User: Which surface does this binder cover? The target is a CdiI immunity protein domain-containing protein from Eubacteriales, possibly just one domain of it, and the design is a 68-residue minibinder.

Target: MSYQMLVKNLFNDMYLFFSGGEAIGLQRLADDYQGEPLLTAFLGNLNQALEIPYMDAMQGSYAIYKKYCGKALSDSDWDAAVSEIRAYMEKWPNEWCKGIILALLELLEREAKKNANPSTESQEERIEEQREQELEPAA

Starting binder: SEADRAEAEFLGIYASVTEFLEKFRRRVDAEEGQGEGERLLKRYEAYQRSLPKWAEGHQARIARLRAQ

A model of the two together, with the target as the first chain:
């Protein structure tokens, strides 16, 4: 599953989790997204989500991810992305929101590395998976 | 270790989810007798049923990581 599909599916599932769709519970989230830093971000400060208009906050973070995902980013693209992410965290000074947007930034960084070296990525897929396990001590 | 990190994440999430459920239960009580109140009650019950199963799954994952 691509990172773009992962983010889209998880945001949709969290929307259903909050909106009263019948079926999305903690077990299904764990089954589908176990070990994903974005799920950890959604659940790690979940207690704060109800304190704010969480649907608007989710839409804001997803919009930033969508703007920058799926391509190799130039230095000016990164400056713009960081600027939007900083503005997002200032608009939503909530630990739940900060966790989410920072997890999305990490996914953007991983995608940018893969998009910059697509042929090397194919040949080193096994090694890259092991590196990704090592590269997430801060997440 | 990976197992210790997974356990710490689980405990933090469990605490956060438990507090979320307490806050959600208060919304259910405040919406009693309304159409939205009944939907919220169904969601609360689904959340409540899923918590032990989720916790069991995570503990099994942690045990597998420690066996490695």
């Amino acid at each position: 599953m691509s990172y773009q599909m992962l983010v889209k599916n998880l945001f949709n599932d969290m929307y259903l989790f909050f909106s009263g769709g019948e079926a999305i519970g903690l077990q299904r989230l764990a089954d589908d997204y176990q070990g994903e830093p974005l799920l950890t971000a959604f659940l790690g400060n979940l207690n704060q989500a109800l304190e704010i208009p969480y649907m608007d906050a989710m839409q804001g973070s997803y919009a930033i991810y969508k703007k920058y995902c799926g391509k190799a980013l130039s230095d000016s693209d990164w400056d713009a992305a960081v600027s939007e992410i900083r503005a997002y965290m200032e608009k939503w000074p909530n630990e739940w929101c900060k966790g989410i947007i920072l997890a999305l930034l990490e996914l953007l960084e991983r995608e940018a590395k893969k998009n910059a070296n697509p042929s090397t990525e194919s040949q080193e897929e096994r090694i890259e998976e092991q590196r990704e396990q090592e590269l997430e001590p801060a997440a | 270790s990976e197992a210790d990190r997974a356990e710490a994440e689980f405990l933090g999430i469990y605490a956060s989810v438990t507090e979320f459920l307490e806050k959600f239960r208060r919304r259910v009580d405040a919406e009693e007798g309304q159409g939205e109140g009944e939907r919220l009650l169904k969601r609360y019950e689904a959340y409540q049923r899923s918590l032990p199963k989720w916790a069991e799954g995570h503990q099994a994952r942690i045990a597998r990581l420690r066996a490695q």

Model: It covers a mostly helical patch, with hydrophobic target residues such as F17, F18, L26, L43, L46 and L50 alongside the polar Q27, Q34, N47 and E51. Two binder helices lie across it. Every structure and every verdict on binding here comes from computation, not measurement.

User: Does the change S50→K make the binder less sticky toward the target?

Model: Yes, it is predicted to be less sticky. S50, in binder helix 2, rests against target G25 and L26, while the lysine mutant cannot be placed with confidence. A long, charged side chain may not fit there. The start remains the incumbent, the best design so far.

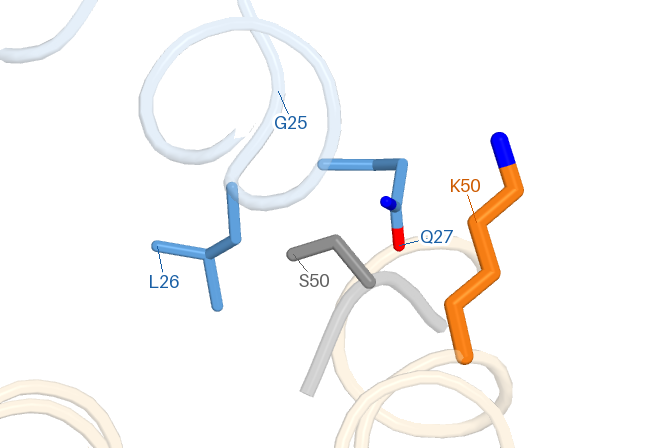
S50→K beside target G25, L26 and Q27, with the old side chain gray, the new one orange and the target's residues blue. Only one of the repeated predictions is pictured each time, with dashes for its possible hydrogen bonds; some don't hold up in repeat predictions, and the text doesn't count them.

User: Suppose G12→R and W54→Y are both present. Is this a poorer binder?

Model: No, it is predicted to be a far better one, and it becomes the incumbent. In helix 1, G12 grazes target G44, and arginine only brushes target T40 and G44. In helix 2, tyrosine keeps tryptophan's packing against target L26 and A30 but loses a backbone hydrogen bond to target Q27. The smaller ring may sit better, or replacing glycine may steady the helix, but neither change is tested alone.

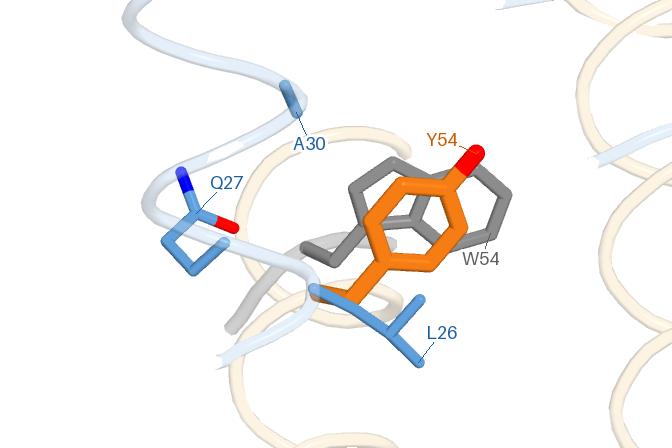
W54→Y beside target L26, Q27 and A30.

User: Does R27→P improve binding, or is it a liability?

Model: It's a large predicted liability. R27, in binder helix 1, lies against target L50 and hydrogen-bonds to its backbone. With proline, no reliable arrangement emerges. Proline cannot donate that bond and probably distorts the helix too.

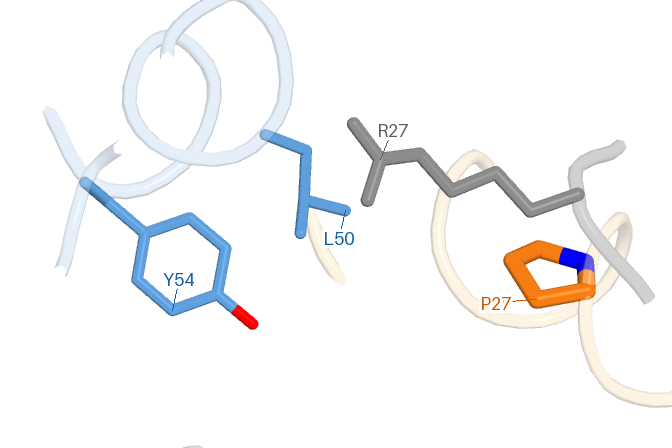
R27→P near target L50 and Y54.

User: Is the I13→L mutant less sticky?

Model: Yes, in the prediction. Either side chain reaches target L43 from helix 1, but binder E9 loses its hydrogen bond to target T40, and binder L51 leaves target L26. Isoleucine branches closer to the backbone, a shape that may seat the helix better.

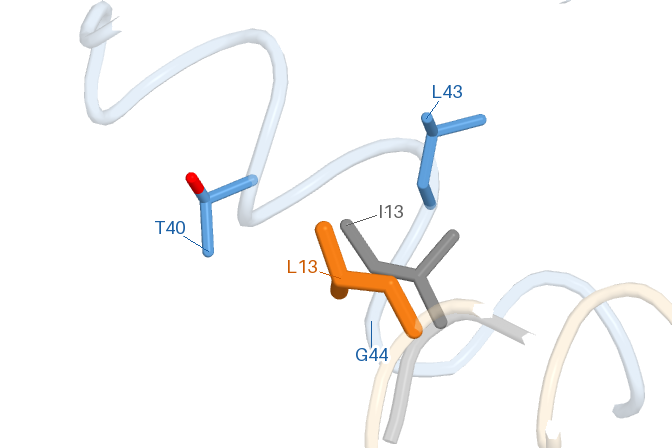
I13→L beside target T40, L43 and G44.

User: Suppose it carries F20→W and R61→N. Does it bind more poorly?

Model: Yes, poorer binding is expected. Binder F20, in helix 1, nestles among target F17, F18, L46 and L50. Tryptophan keeps these and adds target N47, but binder R27 loses its hold on target L50, and binder R43 its bond to the backbone of target G20. Position 61, in helix 2, skims target Q34 either way. The bulkier ring may displace its neighbours, though either change could be responsible.

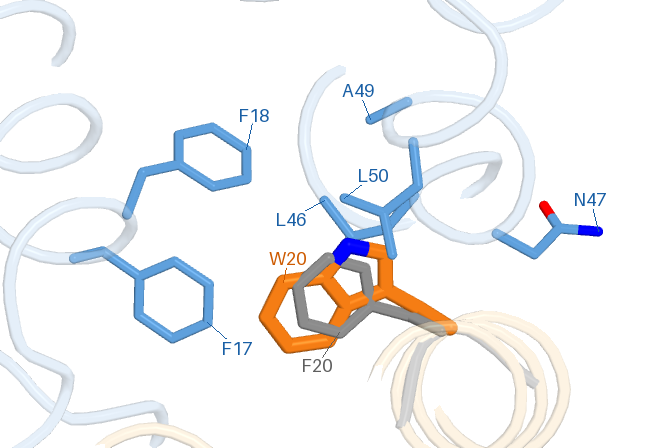
F20→W among target F17, F18, L46, N47 and L50.

User: Do F24→K and R61→K together help or hurt?

Model: They hurt predicted binding. Position 24, in helix 1, trades hydrophobic contact with target L50 for a hydrogen bond to target Y54, while position 61 loses its faint touch on target Q34. New contacts appear, including a bond from binder Y44 to the backbone of target F18, but binder K23 loses its links to target N47 and E51. Those losses may outweigh the gains.

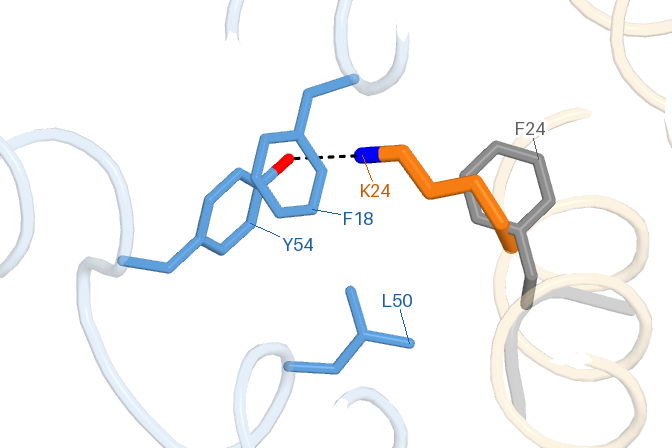
F24→K near target F18, L50 and Y54.

User: With F20→R and G57→N, is the binder less sticky?

Model: Yes, far less by prediction, and the modelled complex is too uncertain to interpret. Binder G57, in helix 2, has no lasting target contact to lose, whereas arginine replaces a ring surrounded by hydrophobic target residues. Burying a charge is a plausible cause, though it is not isolated.

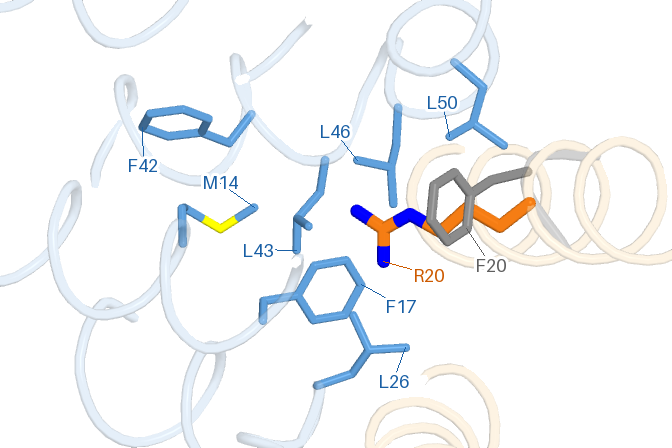
F20→R, laid onto the earlier design's pose, near target F17, L26, L43, L46 and L50.

User: Suppose K53→E is present. Is the binder poorer for it?

Model: No, its computed binding is far better, and this mutant becomes the incumbent. K53, in binder helix 2, leans on target Q27. Glutamate hardly reaches that residue, and binder L51 loses contact with target L26, so the contacts don't explain the gain. Reversing the charge might improve longer-range electrostatics or the binder's own stability.

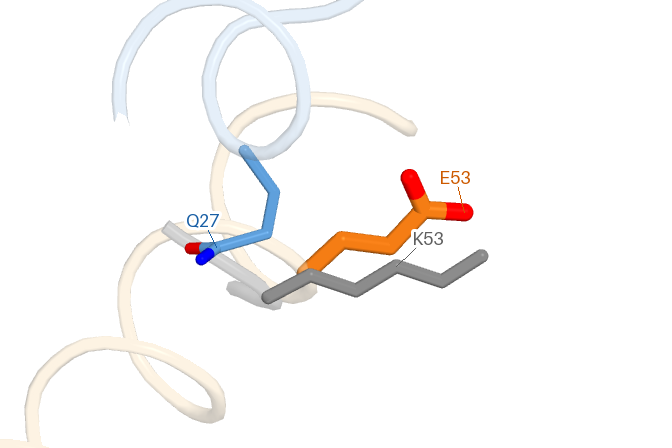
K53→E beside target Q27.

User: Is P52→E with G57→S an improvement or a liability?

Model: A predicted liability. In helix 2, neither residue at 52 holds a target contact, while serine at 57 turns a glancing touch on target Q27 into packing and a hydrogen bond. Binder L51 regains target L26, but binder R43, S50 and R61 lose their packing against target S19, L26 and Q34, respectively. A local gain may come at the cost of shifting the helix.

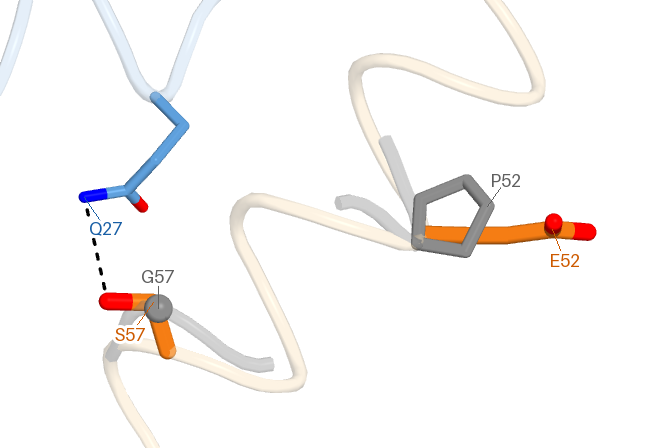
G57→S and P52→E, shown with target Q27.

User: Does H58→Q make it less sticky?

Model: No, it is predicted to be stickier, and the change joins the incumbent. Histidine, in helix 2, only brushes target Q27, whereas glutamine hydrogen-bonds to target Q34. Its flexible amide can both donate and accept hydrogen bonds, which probably suits this polar spot.

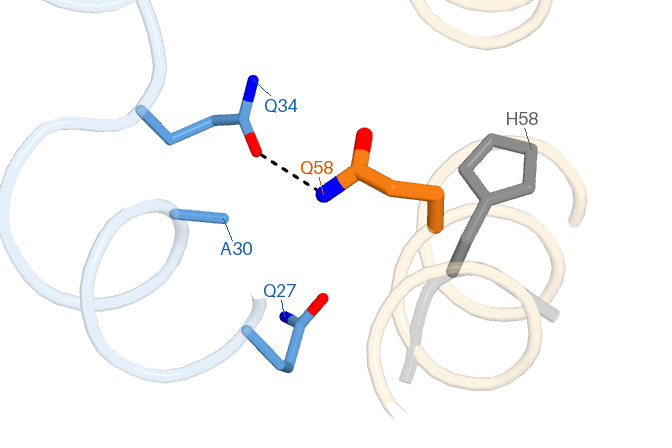
H58→Q near target Q27, A30 and Q34.

User: Suppose F20→L comes with E53→D. Is that a poorer binder?

Model: Yes, far poorer as modelled. Leucine keeps target L46 and L50 but loses target F18, and aspartate, like glutamate, scarcely meets target Q27. Among other shifts, binder S16 gives up its bonds to target N47 and bonds to the backbone of target N45. Leucine may underfill the space the ring occupies, although aspartate could contribute.

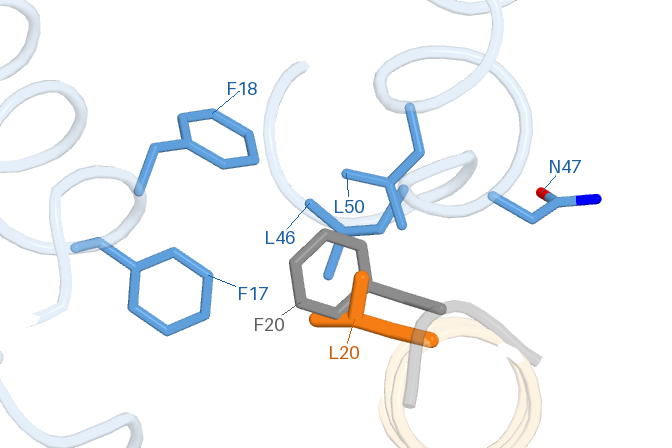
F20→L among target F17, F18, L46, N47 and L50.

User: Does I13→M improve binding or set it back?

Model: It sets predicted binding back. Methionine keeps target L43 and adds target T40, and binder S16 gains a bond to the backbone of target G44. These contacts don't account for the decline, but as with leucine, losing isoleucine's shape may matter.

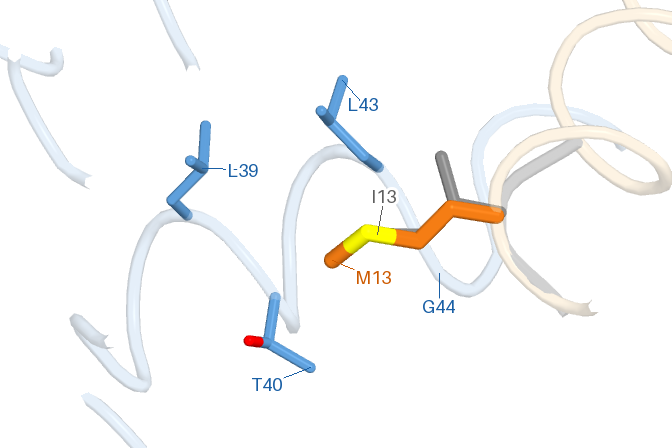
I13→M beside target L39, T40, L43 and G44.

User: With K23→G and Y47→F, does the binder lose stickiness?

Model: Yes, the predicted loss is large. Binder K23, in helix 1, forms a salt bridge with target E51 and a hydrogen bond to the backbone of target N47. Glycine makes neither, merely grazing target L50, and may also loosen the helix. At 47, in binder helix 2, phenylalanine still meets target F17 and F18 but loses tyrosine's bond to the F18 backbone.

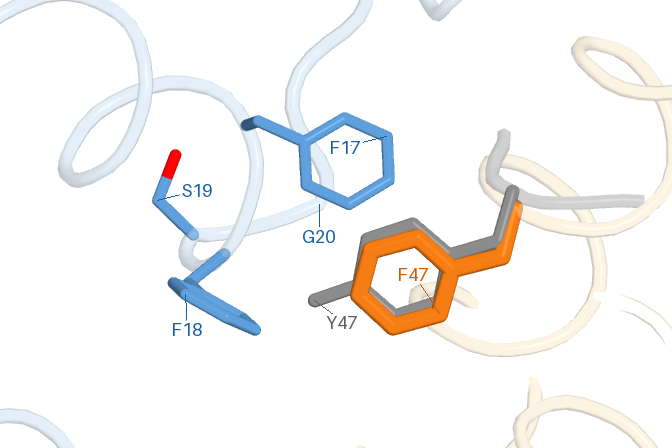
Y47→F beside target F17, F18, S19 and G20.

User: Suppose V17→I is present. Does binding suffer?

Model: No, it is expected to be about as good as before, and the incumbent keeps valine. Both side chains reach target L26 from helix 1. The extra carbon seems to be tolerated without adding anything useful.

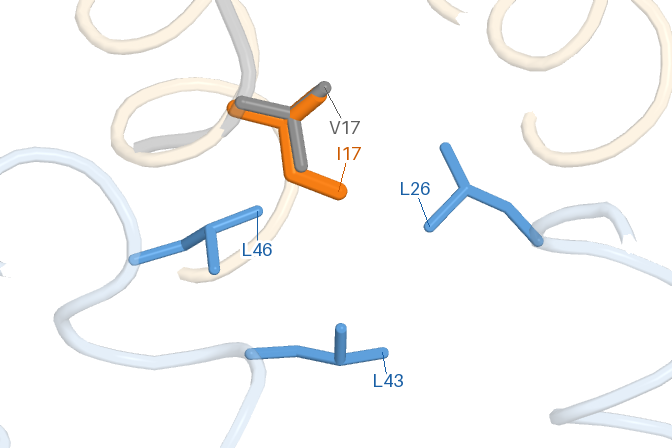
V17→I near target L26, L43 and L46.

User: Is Y47→F alone a help or a liability?

Model: It's a liability in the prediction. The ring stays against target F17 but loses both its packing and its backbone hydrogen bond with target F18, suggesting that tyrosine's hydroxyl anchors it. The drop is smaller than when K23→G accompanies it, which implies that losing the lysine adds a cost.

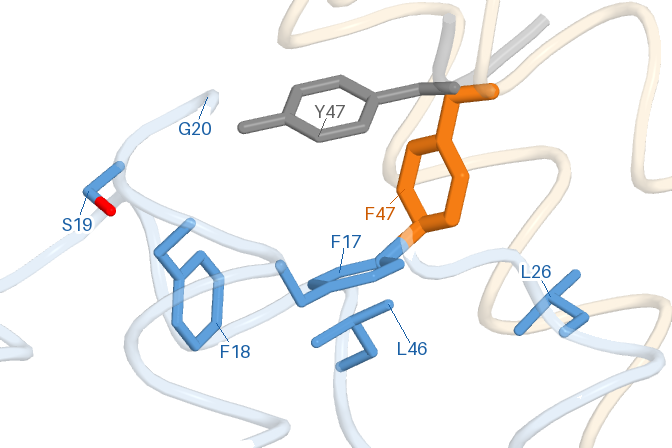
Y47→F near target F17, F18, L26 and L46.

User: Is the Y47→A mutant less sticky?

Model: Yes, it is predicted to be much less sticky. Alanine only skims target F17 and L26, and the hold on target F18 is gone. Neighbours rearrange, with binder R43 swapping bonds to target F18 and Y54 for a bond to target G20. Since alanine fares worse than phenylalanine, the ring appears to matter as well as the hydroxyl.

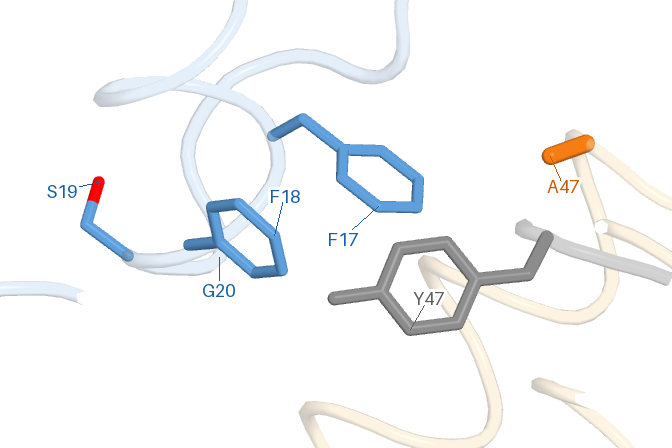
Y47→A beside target F17, F18, S19 and G20.

User: Suppose F20→I is the only change. Is the binder poorer?

Model: Yes, computed binding is far poorer. Isoleucine touches target L46, N47 and L50 but misses target F18. Despite some new contacts nearby, binder E9 lets go of target T40, and binder S16 loses its bond to the backbone of target N47. The site seems to suit a flat ring of phenylalanine's size, consistent with every other mutant at this position.

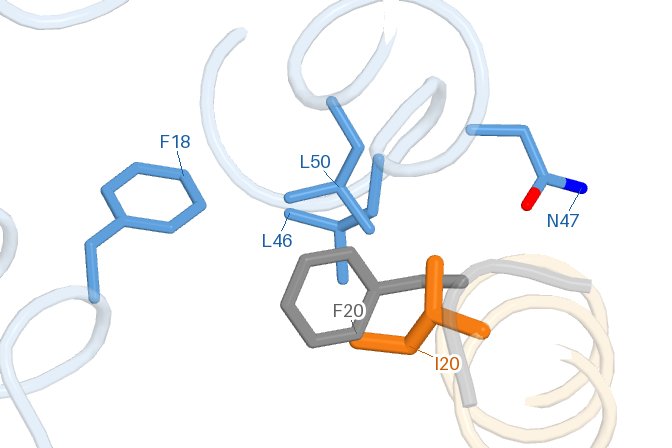
F20→I among target F18, L46, N47 and L50.

User: Do V17→L and E53→D improve binding, or are they a liability?

Model: Together they are a predicted liability. Leucine keeps valine's contact with target L26, and aspartate stays at the fringe of target Q27. Binder F20 and Y47 gain contacts with target F17, but Y47 loses its packing against target F18, and binder R43 its bond to target Y54. The aromatic cluster may settle less well, through either change.

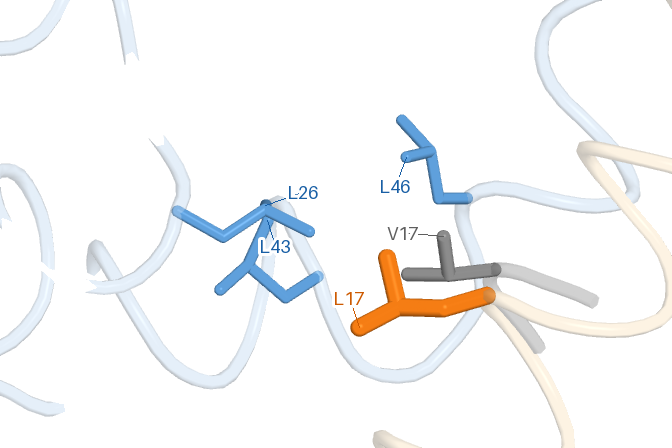
V17→L near target L26, L43 and L46.

User: Which design is best overall?

Model: The incumbent carrying G12→R, K53→E, W54→Y and H58→Q. It is predicted to bind far better than the start, and its interface is modelled with confidence.

Final binder: SEADRAEAEFLRIYASVTEFLEKFRRRVDAEEGQGEGERLLKRYEAYQRSLPEYAEGQQARIARLRAQ

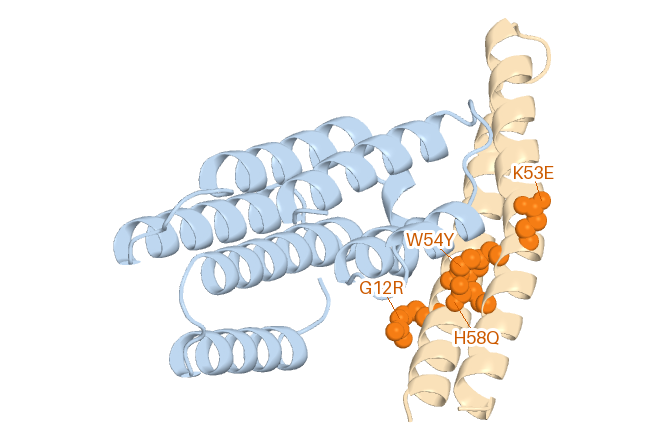
The final complex, with the target pale blue, the binder pale orange and the side chains that differ from the start as orange spheres.

User: What does this target want from a binder?

Model: The predictions favor a closely fitted hydrophobic centre. On the binder, that means phenylalanine at 20 against target F18, L46 and L50, and tyrosine at 47, offering a ring to target F17 and F18 and a hydrogen bond to the backbone there. They also favor isoleucine at 13 against target L43, and valine or isoleucine at 17 against target L26. Binder F24 covers target L50, and binder Y54 covers target L26 and A30, though that tyrosine is only assessed together with R12.

Around this centre, the favored design has polar side chains with definite partners. Binder E9 bonds to target T40, binder S16 and E19 to target N47, and binder Q58 to target Q34. Binder K23 pairs with target E51, while binder R27 and R43 reach the target's backbone. Glutamate is strongly preferred to lysine at binder position 53, for reasons the contacts leave open.

In the binder, the predictions argue against proline at 27, lysine at 50, glycine at 23, trimming the tyrosine at 47, or replacing the phenylalanine at 20. They also caution against judging a change by its new contacts alone, since several mutants gain them and still rank lower.